Changes to an antibody Fv against an Lrp/AsnC family regulator

The target was an Lrp/AsnC family transcriptional regulator from Pseudomonadota, possibly a single domain of it.

Target sequence: MKQAGILRIVAVVDPTEVRYKADAMIGIKVAPGYSVEQVSKRLGESPDVVYILWVTGRYDLLIEIVTNDMQKFHQFLEKEIHSQPDIAASETMSVLKNFKNQFLLKYDWN

Starting Fv, numbered sequentially along each chain: VH: QVQLQQSGPGLVKPSGTLSLTCAVSGASIGGRDFWSWVRQSPGRGLEWIGGIVPAINTNYSPSLKSRVTMSVDQPKNQFSLHLTSVTAADTAVYYCARHRGNNAYWGQGTLVTVSS VL: DIQLTQSPSSLSVSVGDRVTITCRASQAIDYSLAWYQQKPGKAPKLLLYAADWLQSGVPSRFSGSGSGTDFTLTISSLQPEDFATYYCQHYDELLFFGGGTKVEIK

Computed backbone of the complex, before any changes:
Amino acid sequence: MKQAGILRIVAVVDPTEVRYKADAMIGIKVAPGYSVEQVSKRLGESPDVVYILWVTGRYDLLIEIVTNDMQKFHQFLEKEIHSQPDIAASETMSVLKNFKNQFLLKYDWN
Amino acid sequence: QVQLQQSGPGLVKPSGTLSLTCAVSGASIGGRDFWSWVRQSPGRGLEWIGGIVPAINTNYSPSLKSRVTMSVDQPKNQFSLHLTSVTAADTAVYYCARHRGNNAYWGQGTLVTVSS
Amino acid sequence: DIQLTQSPSSLSVSVGDRVTITCRASQAIDYSLAWYQQKPGKAPKLLLYAADWLQSGVPSRFSGSGSGTDFTLTISSLQPEDFATYYCQHYDELLFFGGGTKVEIK
């Protein structure tokens, strides 16, 4: 099973336990005229975005943003969420505590 | 604020080309907004024709795709619709629209009649 | 291609009535459905998006429900200004309208 360059071992930590200043989930509805793929590609360019999930239900995307700088967090919201024409609606949910992290190693991380 | 002013001929002969232009004021067409054309006729109600996000994509209604072209003129801050090989079934009120998020801004509407 | 079938095509109703309009999609579209109101000679006005999210400035008597393929617009107590034609619309990169439902005075 293990081959050279296939397995990577990483630690997954709770951002609130390592003194990050902001950890939030953002639910996103994509606006008419745009695809989930296009919005995901744009948001994925931000290094502070940890996960982008295409979901069923009330939102199209769920993303998590983690940063150690509240100013960067507020700038992200304004620049990448609230001012963007490809987002019809969003909801920001601050993370109070992470009760479980589970990580699966599936591919090369670069 | 944002205004969309439509222009173009209201009468087109069968087999000809329908051409309409939408002039935009109060916003730049060169952004990443979604610009579209919609038409309305008694037999079909509202029908989306196509839309452009400039420099990103252009999409047309599958039912009209073979006959429709849309374009953007950034220097003039305008976008246009061309529909070829028209018939009486293309007689409708045509609207241009700007979409940003879930907001829409509409042109005044243009009745185009296809008459032999 | 997504086809949207609205029913009924028309309604004859009175002020104060509860009005229900349905929209059925030919395949699952999750929550990507909007409702528009249009009065004669006017551009369409957005009422709801994402199936049940009310647009700013729209009265709370308008509500939506549904997901997947079956969607409903409800007017809880019809007002005189609500006599209009209503359209459902599915949206992504392409936009598709339903055939419309005319709500007229009895």

All structures and effects on binding were predicted from computer models of the interface, and none was measured.

The first step made the change D92Y in light CDR-L3, where the aspartate's backbone was hydrogen-bonded to the backbone of target G33. The variant ranked lower than the starting design, which remained the baseline. The model could not place it reliably, so its contacts were unknown. Tyrosine can form the same backbone bond, which suggested a problem with its bulk or the lost charge.

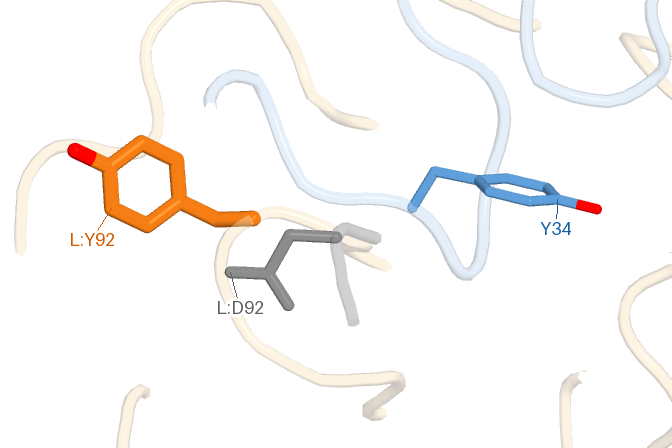
Light D92Y overlaid on the baseline pose near target Y34, with the old side chain gray, the new one orange and the target blue. In every panel, a dashed line is a polar contact in that particular model; the text goes by what most predictions agree on, which may be fewer bonds.

Step 2 combined heavy D33Y in CDR-H1 with light L95M in CDR-L3. The aspartate had grazed target Y34 and P85, and the leucine had just reached target G33. By the model, this variant was less likely to bind. It gave no dependable pose, and neither change could be blamed separately.

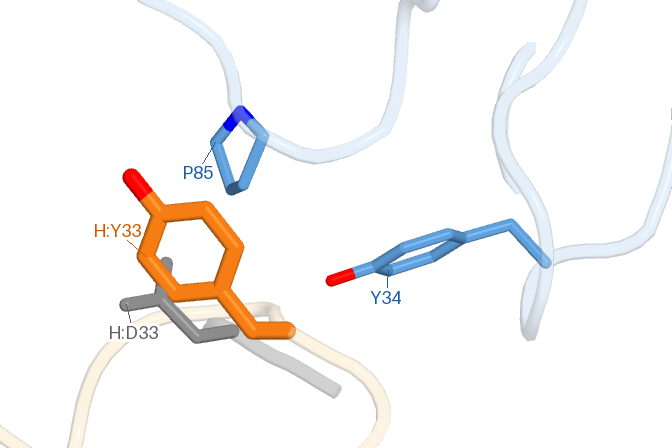
Heavy D33Y laid onto the baseline pose, with target Y34 and P85.

Heavy G101V in CDR-H3 and light D92T came next. Both original residues made backbone-to-backbone hydrogen bonds, the glycine with target P85 and the aspartate with target G33. The pair ranked lower, and its placement was uncertain. Side chains that branch near the backbone may have fitted poorly where the proteins came so close.

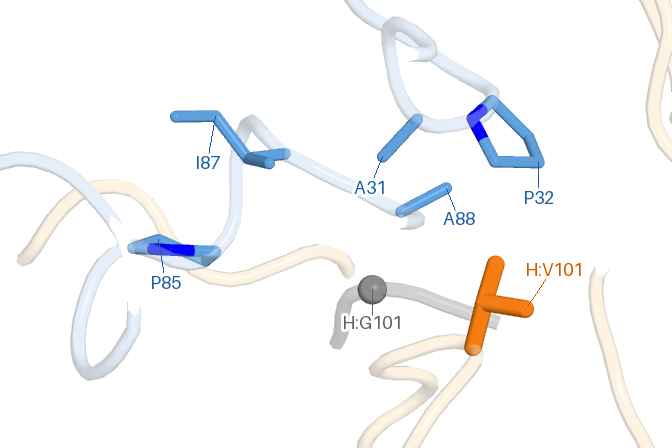
Heavy G101V among target A31, P32, P85, I87 and A88.

In step 4, light E93G removed a CDR-L3 side chain that lay against target Y34 and S35. The model rated binding less likely and found no convincing arrangement of the complex. Glycine probably gave up that contact and may also have loosened the loop.

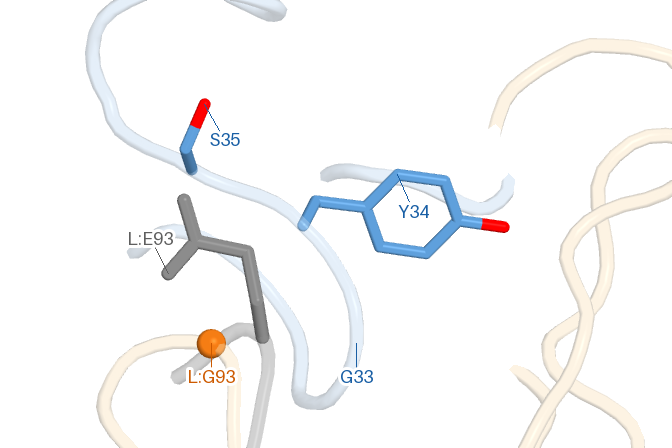
Light E93G superimposed on the baseline pose beside target G33, Y34 and S35.

Step 5 paired light Y31T with light D92V. The CDR-L1 tyrosine had rested against target G57 and R58, while the aspartate made its backbone bond to target G33. This design ranked below the baseline and had no trustworthy pose. Threonine could hardly have covered the same surface as the ring, though the valine may also have contributed.

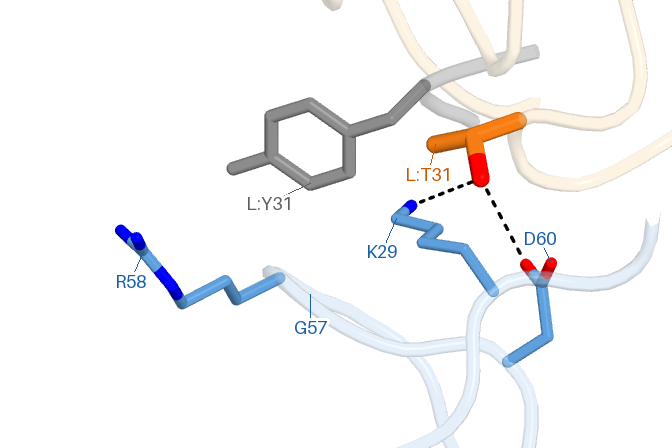
Light Y31T with target K29, G57, R58 and D60.

Step 6 was heavy G31S, at a CDR-H1 position that had no steady contact with the target. It ranked higher and became the baseline. The serine itself only brushed target P85, but the heavy F34 backbone gained a hydrogen bond to target Y34, and heavy N102 settled against target A88 and bonded to its backbone. The benefit was probably indirect, perhaps because serine made the loop less flexible.

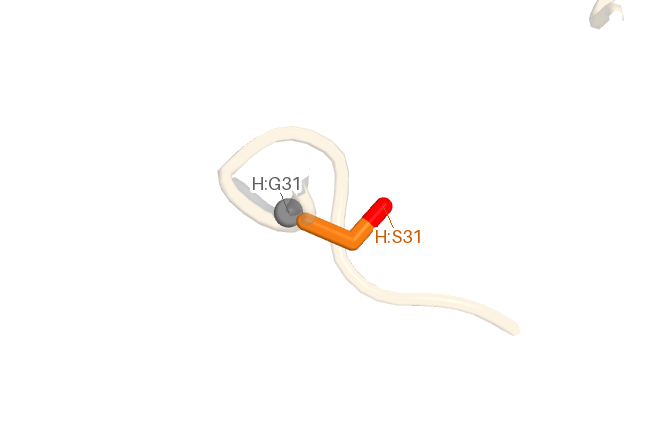
Heavy G31S, with no target residue near enough to be shown.

Heavy S31V and light Y31E were then tried together, replacing the serine at the edge of target P85 and the ring against target G57 and R58. The result was far less likely to bind, by the model, and could not be positioned with confidence. Glutamate might have seemed a natural partner for target R58, but any attraction apparently failed to offset the lost ring, the added valine or both.

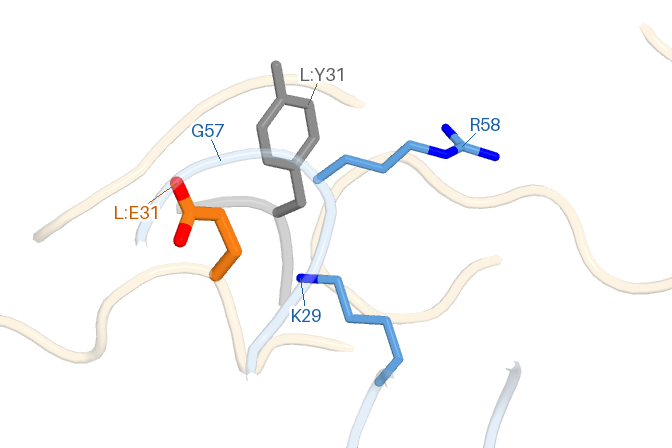
Light Y31E beside target K29, G57 and R58.

In step 8, heavy V53I lengthened a CDR-H2 side chain that touched target Y34. The ranking was about the same, and the baseline kept valine. Isoleucine met the same tyrosine, so the site seemed to accept either branched hydrophobic residue.

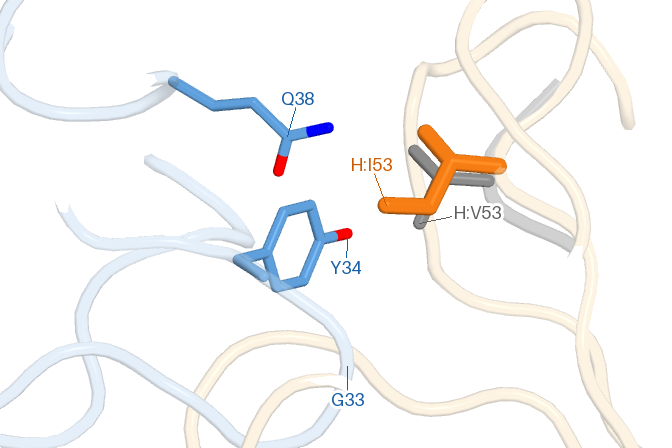
Heavy V53I near target G33, Y34 and Q38.

Step 9 joined heavy N57R in CDR-H2 to light Y31L. The asparagine had made glancing contact with target G33 and Q38, and the tyrosine had covered target G57 and R58. The variant ranked far lower, with no reliable structure to inspect. Leucine may have been a poor substitute for a flat ring with a hydroxyl, but the large, charged arginine could also have been responsible.

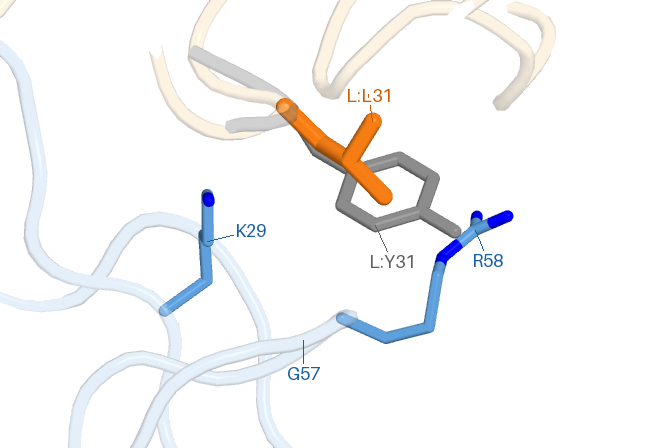
Light Y31L overlaid on the baseline pose, with target K29, G57 and R58.

Light Y91W, in step 10, enlarged the CDR-L3 aromatic residue that sat against target P32. By the model, the design was far more likely to bind, and the change was carried forward. Tryptophan stayed on the proline, and its broader face probably suited that nonpolar ring better. Contacts also shifted elsewhere: heavy R32 reached target P85, and heavy N57 formed hydrogen bonds to target Q38 and the target G33 backbone. The hydrogen bonds gained in step 6 disappeared, as did the packing of heavy F34 against target Y34, so the gain may have involved a wider resettling of the Fv.

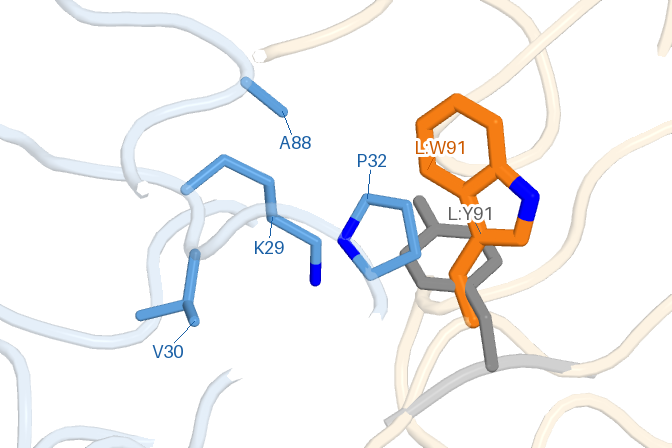
Light Y91W among target K29, V30, P32 and A88.

Step 11 added a methyl group through heavy G101A, where the glycine was bonded backbone to backbone with target P85. This ranked lower than the new baseline. The bond survived, so the contacts did not explain the drop. The loop may have needed the small size or backbone freedom of glycine, which would also fit the result with valine in step 3.

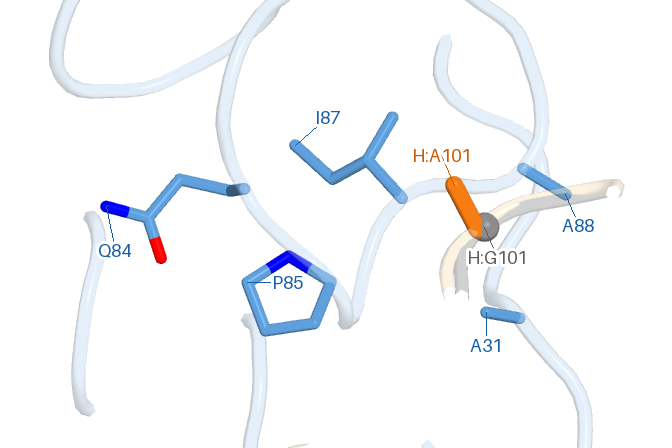
Heavy G101A with target A31, Q84, P85, I87 and A88.

Step 12 brought back heavy V53I, now with heavy N102K in CDR-H3. The valine had contacted target Y34 and the asparagine target A88. Together they ranked higher, and both entered the baseline. Each new residue kept its predecessor's partner. Heavy F34 left target P32 and regained its packing and backbone bond with target Y34, light D30 met target T56, and heavy N57 lost its hydrogen bonds. The earlier neutral result for isoleucine pointed toward the lysine or the combination, but it came from a different baseline and did not settle the credit.

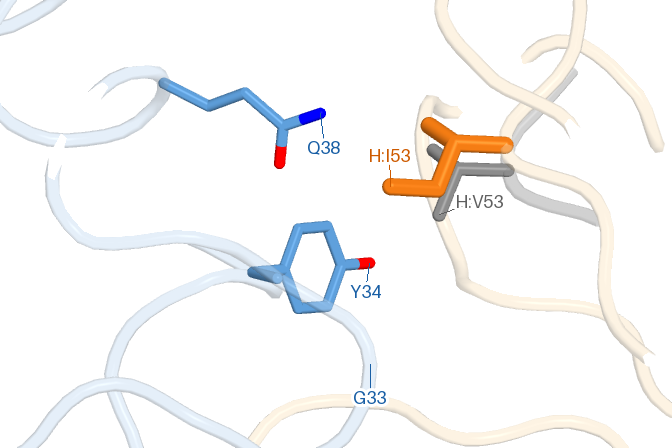
Heavy V53I shown with target G33, Y34 and Q38.

In step 13, the reversal heavy K102N was accompanied by light W53T in CDR-L2. The lysine had lain against target A88, and the tryptophan across target R58 and Y59. Predicted binding became less likely. Asparagine still touched target A88, whereas threonine had no lasting contact. Heavy H99 picked up target P32, but the contacts that heavy F34 and light D30 had gained in step 12 were lost. The missing aromatic surface was a plausible cause, though it could not be separated from the reversal.

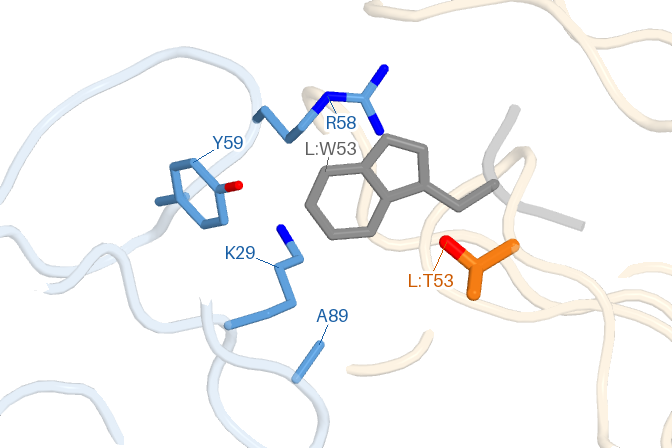
Light W53T near target K29, R58, Y59 and A89.

Heavy R100W followed in CDR-H3, where the arginine leaned on target P85 and was hydrogen-bonded to the backbone of target S83. The design ranked lower. Tryptophan spread over target S83, Q84 and P85 without making that bond. Heavy F34, light W53 and light W91 gained contacts, but light D30 left target T56, and target R58 lost both a hydrogen bond from light Y31 and its contact with light A50. The added packing apparently did not repay these losses.

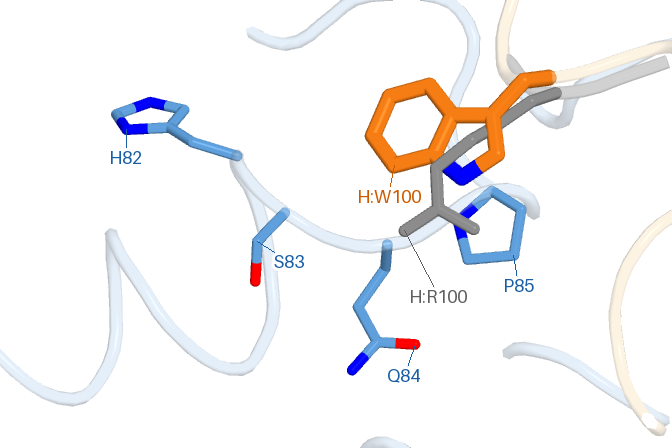
Heavy R100W beside target H82, S83, Q84 and P85.

Step 15 combined heavy D33N with light D92T. The first aspartate had skimmed target Y34 and P85, and the second held the backbone bond to target G33. By the model, the pair was less likely to bind. Both new residues kept those contacts, leaving no visible explanation. Each change removed a negative charge, which may have affected electrostatics or loop shape.

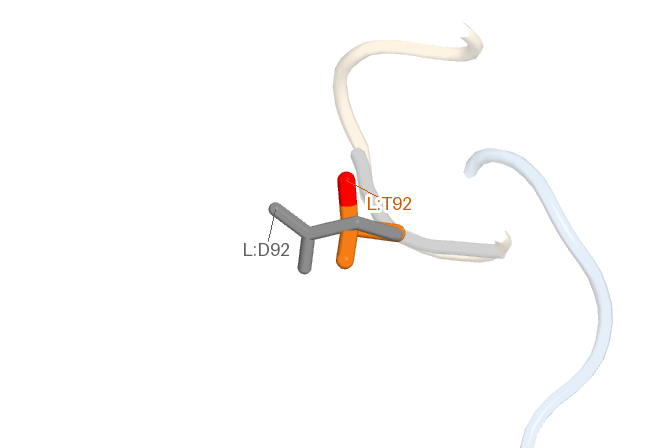
Light D92T, with no target residue within drawing distance.

In step 16, light A50R put a long, charged side chain in place of a CDR-L2 alanine tucked against target R58. It ranked far below the baseline. The arginine made a salt bridge with target D60 and hydrogen bonds to the backbones of target G57, R58 and Y59, but it also lay close to the positive charge of target K29. Meanwhile, light D30 lost target T56, light Y31 lost its bond to target R58, and light W91 lost target A88. Repulsion and crowding probably outweighed the new bonds.

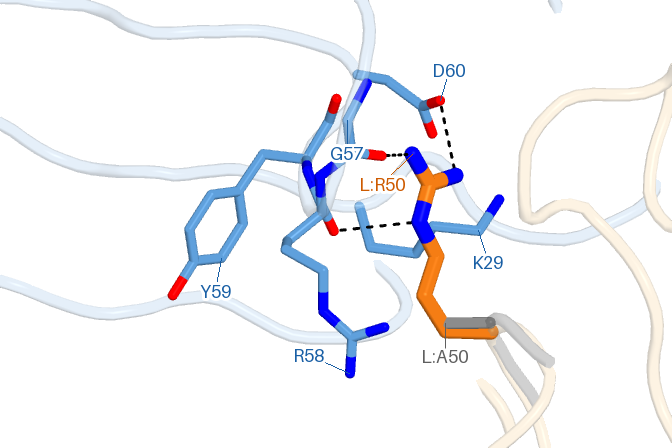
Light A50R among target K29, G57, R58, Y59 and D60.

Heavy I56V, in step 17, trimmed a CDR-H2 residue that only just reached target Q38. The ranking was essentially unchanged, and isoleucine was retained. Valine made the same faint contact, suggesting that the extra methyl group mattered little at this edge.

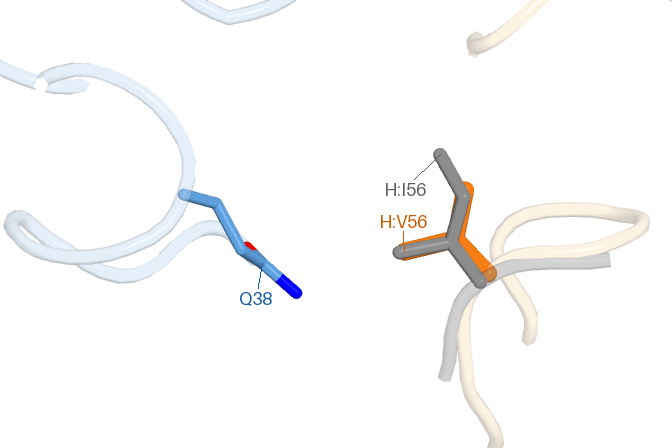
Heavy I56V next to target Q38.

Step 18 was heavy R32H in CDR-H1. The arginine had a salt bridge with target D86, a hydrogen bond to target Q84, contact with target P85 and a backbone bond to target Y34, but it also sat near the like charge of target R42. The model found the variant about equally likely to bind, and the baseline stood. Histidine kept only the backbone bond. Relief from repulsion may have balanced the lost interactions, or those interactions may have been worth little.

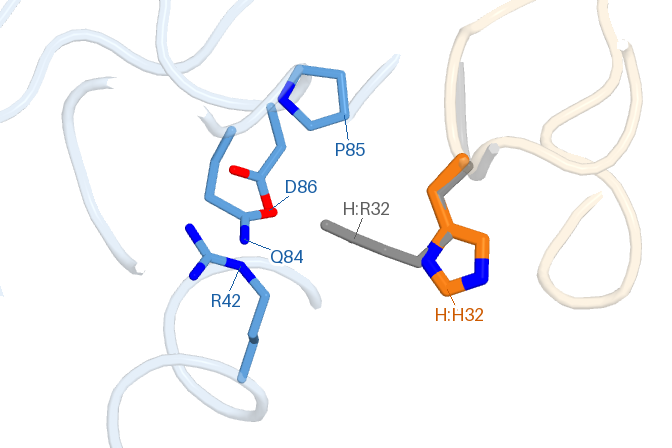
Heavy R32H with target R42, Q84, P85 and D86.

The best design overall was the one from step 12, carrying heavy G31S, V53I and N102K together with light Y91W. It ranked far higher than the start, and its interface was predicted with confidence.

Final Fv: VH: QVQLQQSGPGLVKPSGTLSLTCAVSGASIGSRDFWSWVRQSPGRGLEWIGGIIPAINTNYSPSLKSRVTMSVDQPKNQFSLHLTSVTAADTAVYYCARHRGKNAYWGQGTLVTVSS VL: DIQLTQSPSSLSVSVGDRVTITCRASQAIDYSLAWYQQKPGKAPKLLLYAADWLQSGVPSRFSGSGSGTDFTLTISSLQPEDFATYYCQHWDELLFFGGGTKVEIK

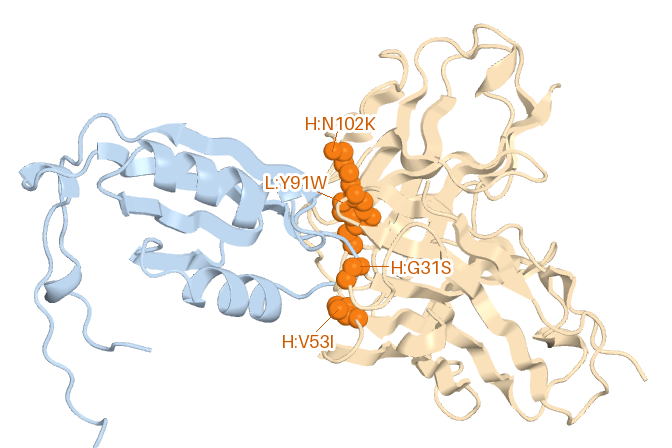
The whole final complex, with the target pale blue, the binder pale orange and the side chains that differ from the start as orange spheres.

The predictions favored a binder that covered target P32 to Y34 with aromatic and hydrophobic side chains. The clearest preference was for tryptophan at light 91, against target P32. Heavy F34 and either valine or isoleucine at heavy 53 lay alongside, and aspartate at light 92 and glutamate at light 93 were preferred to tyrosine and glycine, respectively. Around target G57 to Y59, the favored arrangement had a small residue at light 50, a salt bridge from light D52 to target R58, and aromatic rings at light 31 and 53, although those rings were only ever replaced alongside other changes.

Along target S83 to A88, the model favored a hydrogen-bonding arginine at heavy 100, glycine at heavy 101 and serine over glycine at heavy 31, as well as lysine at heavy 102 when paired with isoleucine at heavy 53. Heavy 32 and 56 tolerated the substitutions tried. The predictions argued against placing a bulky positive residue beside target K29, adding a side chain at heavy 101, or accepting new contacts at one position when they cost established ones elsewhere.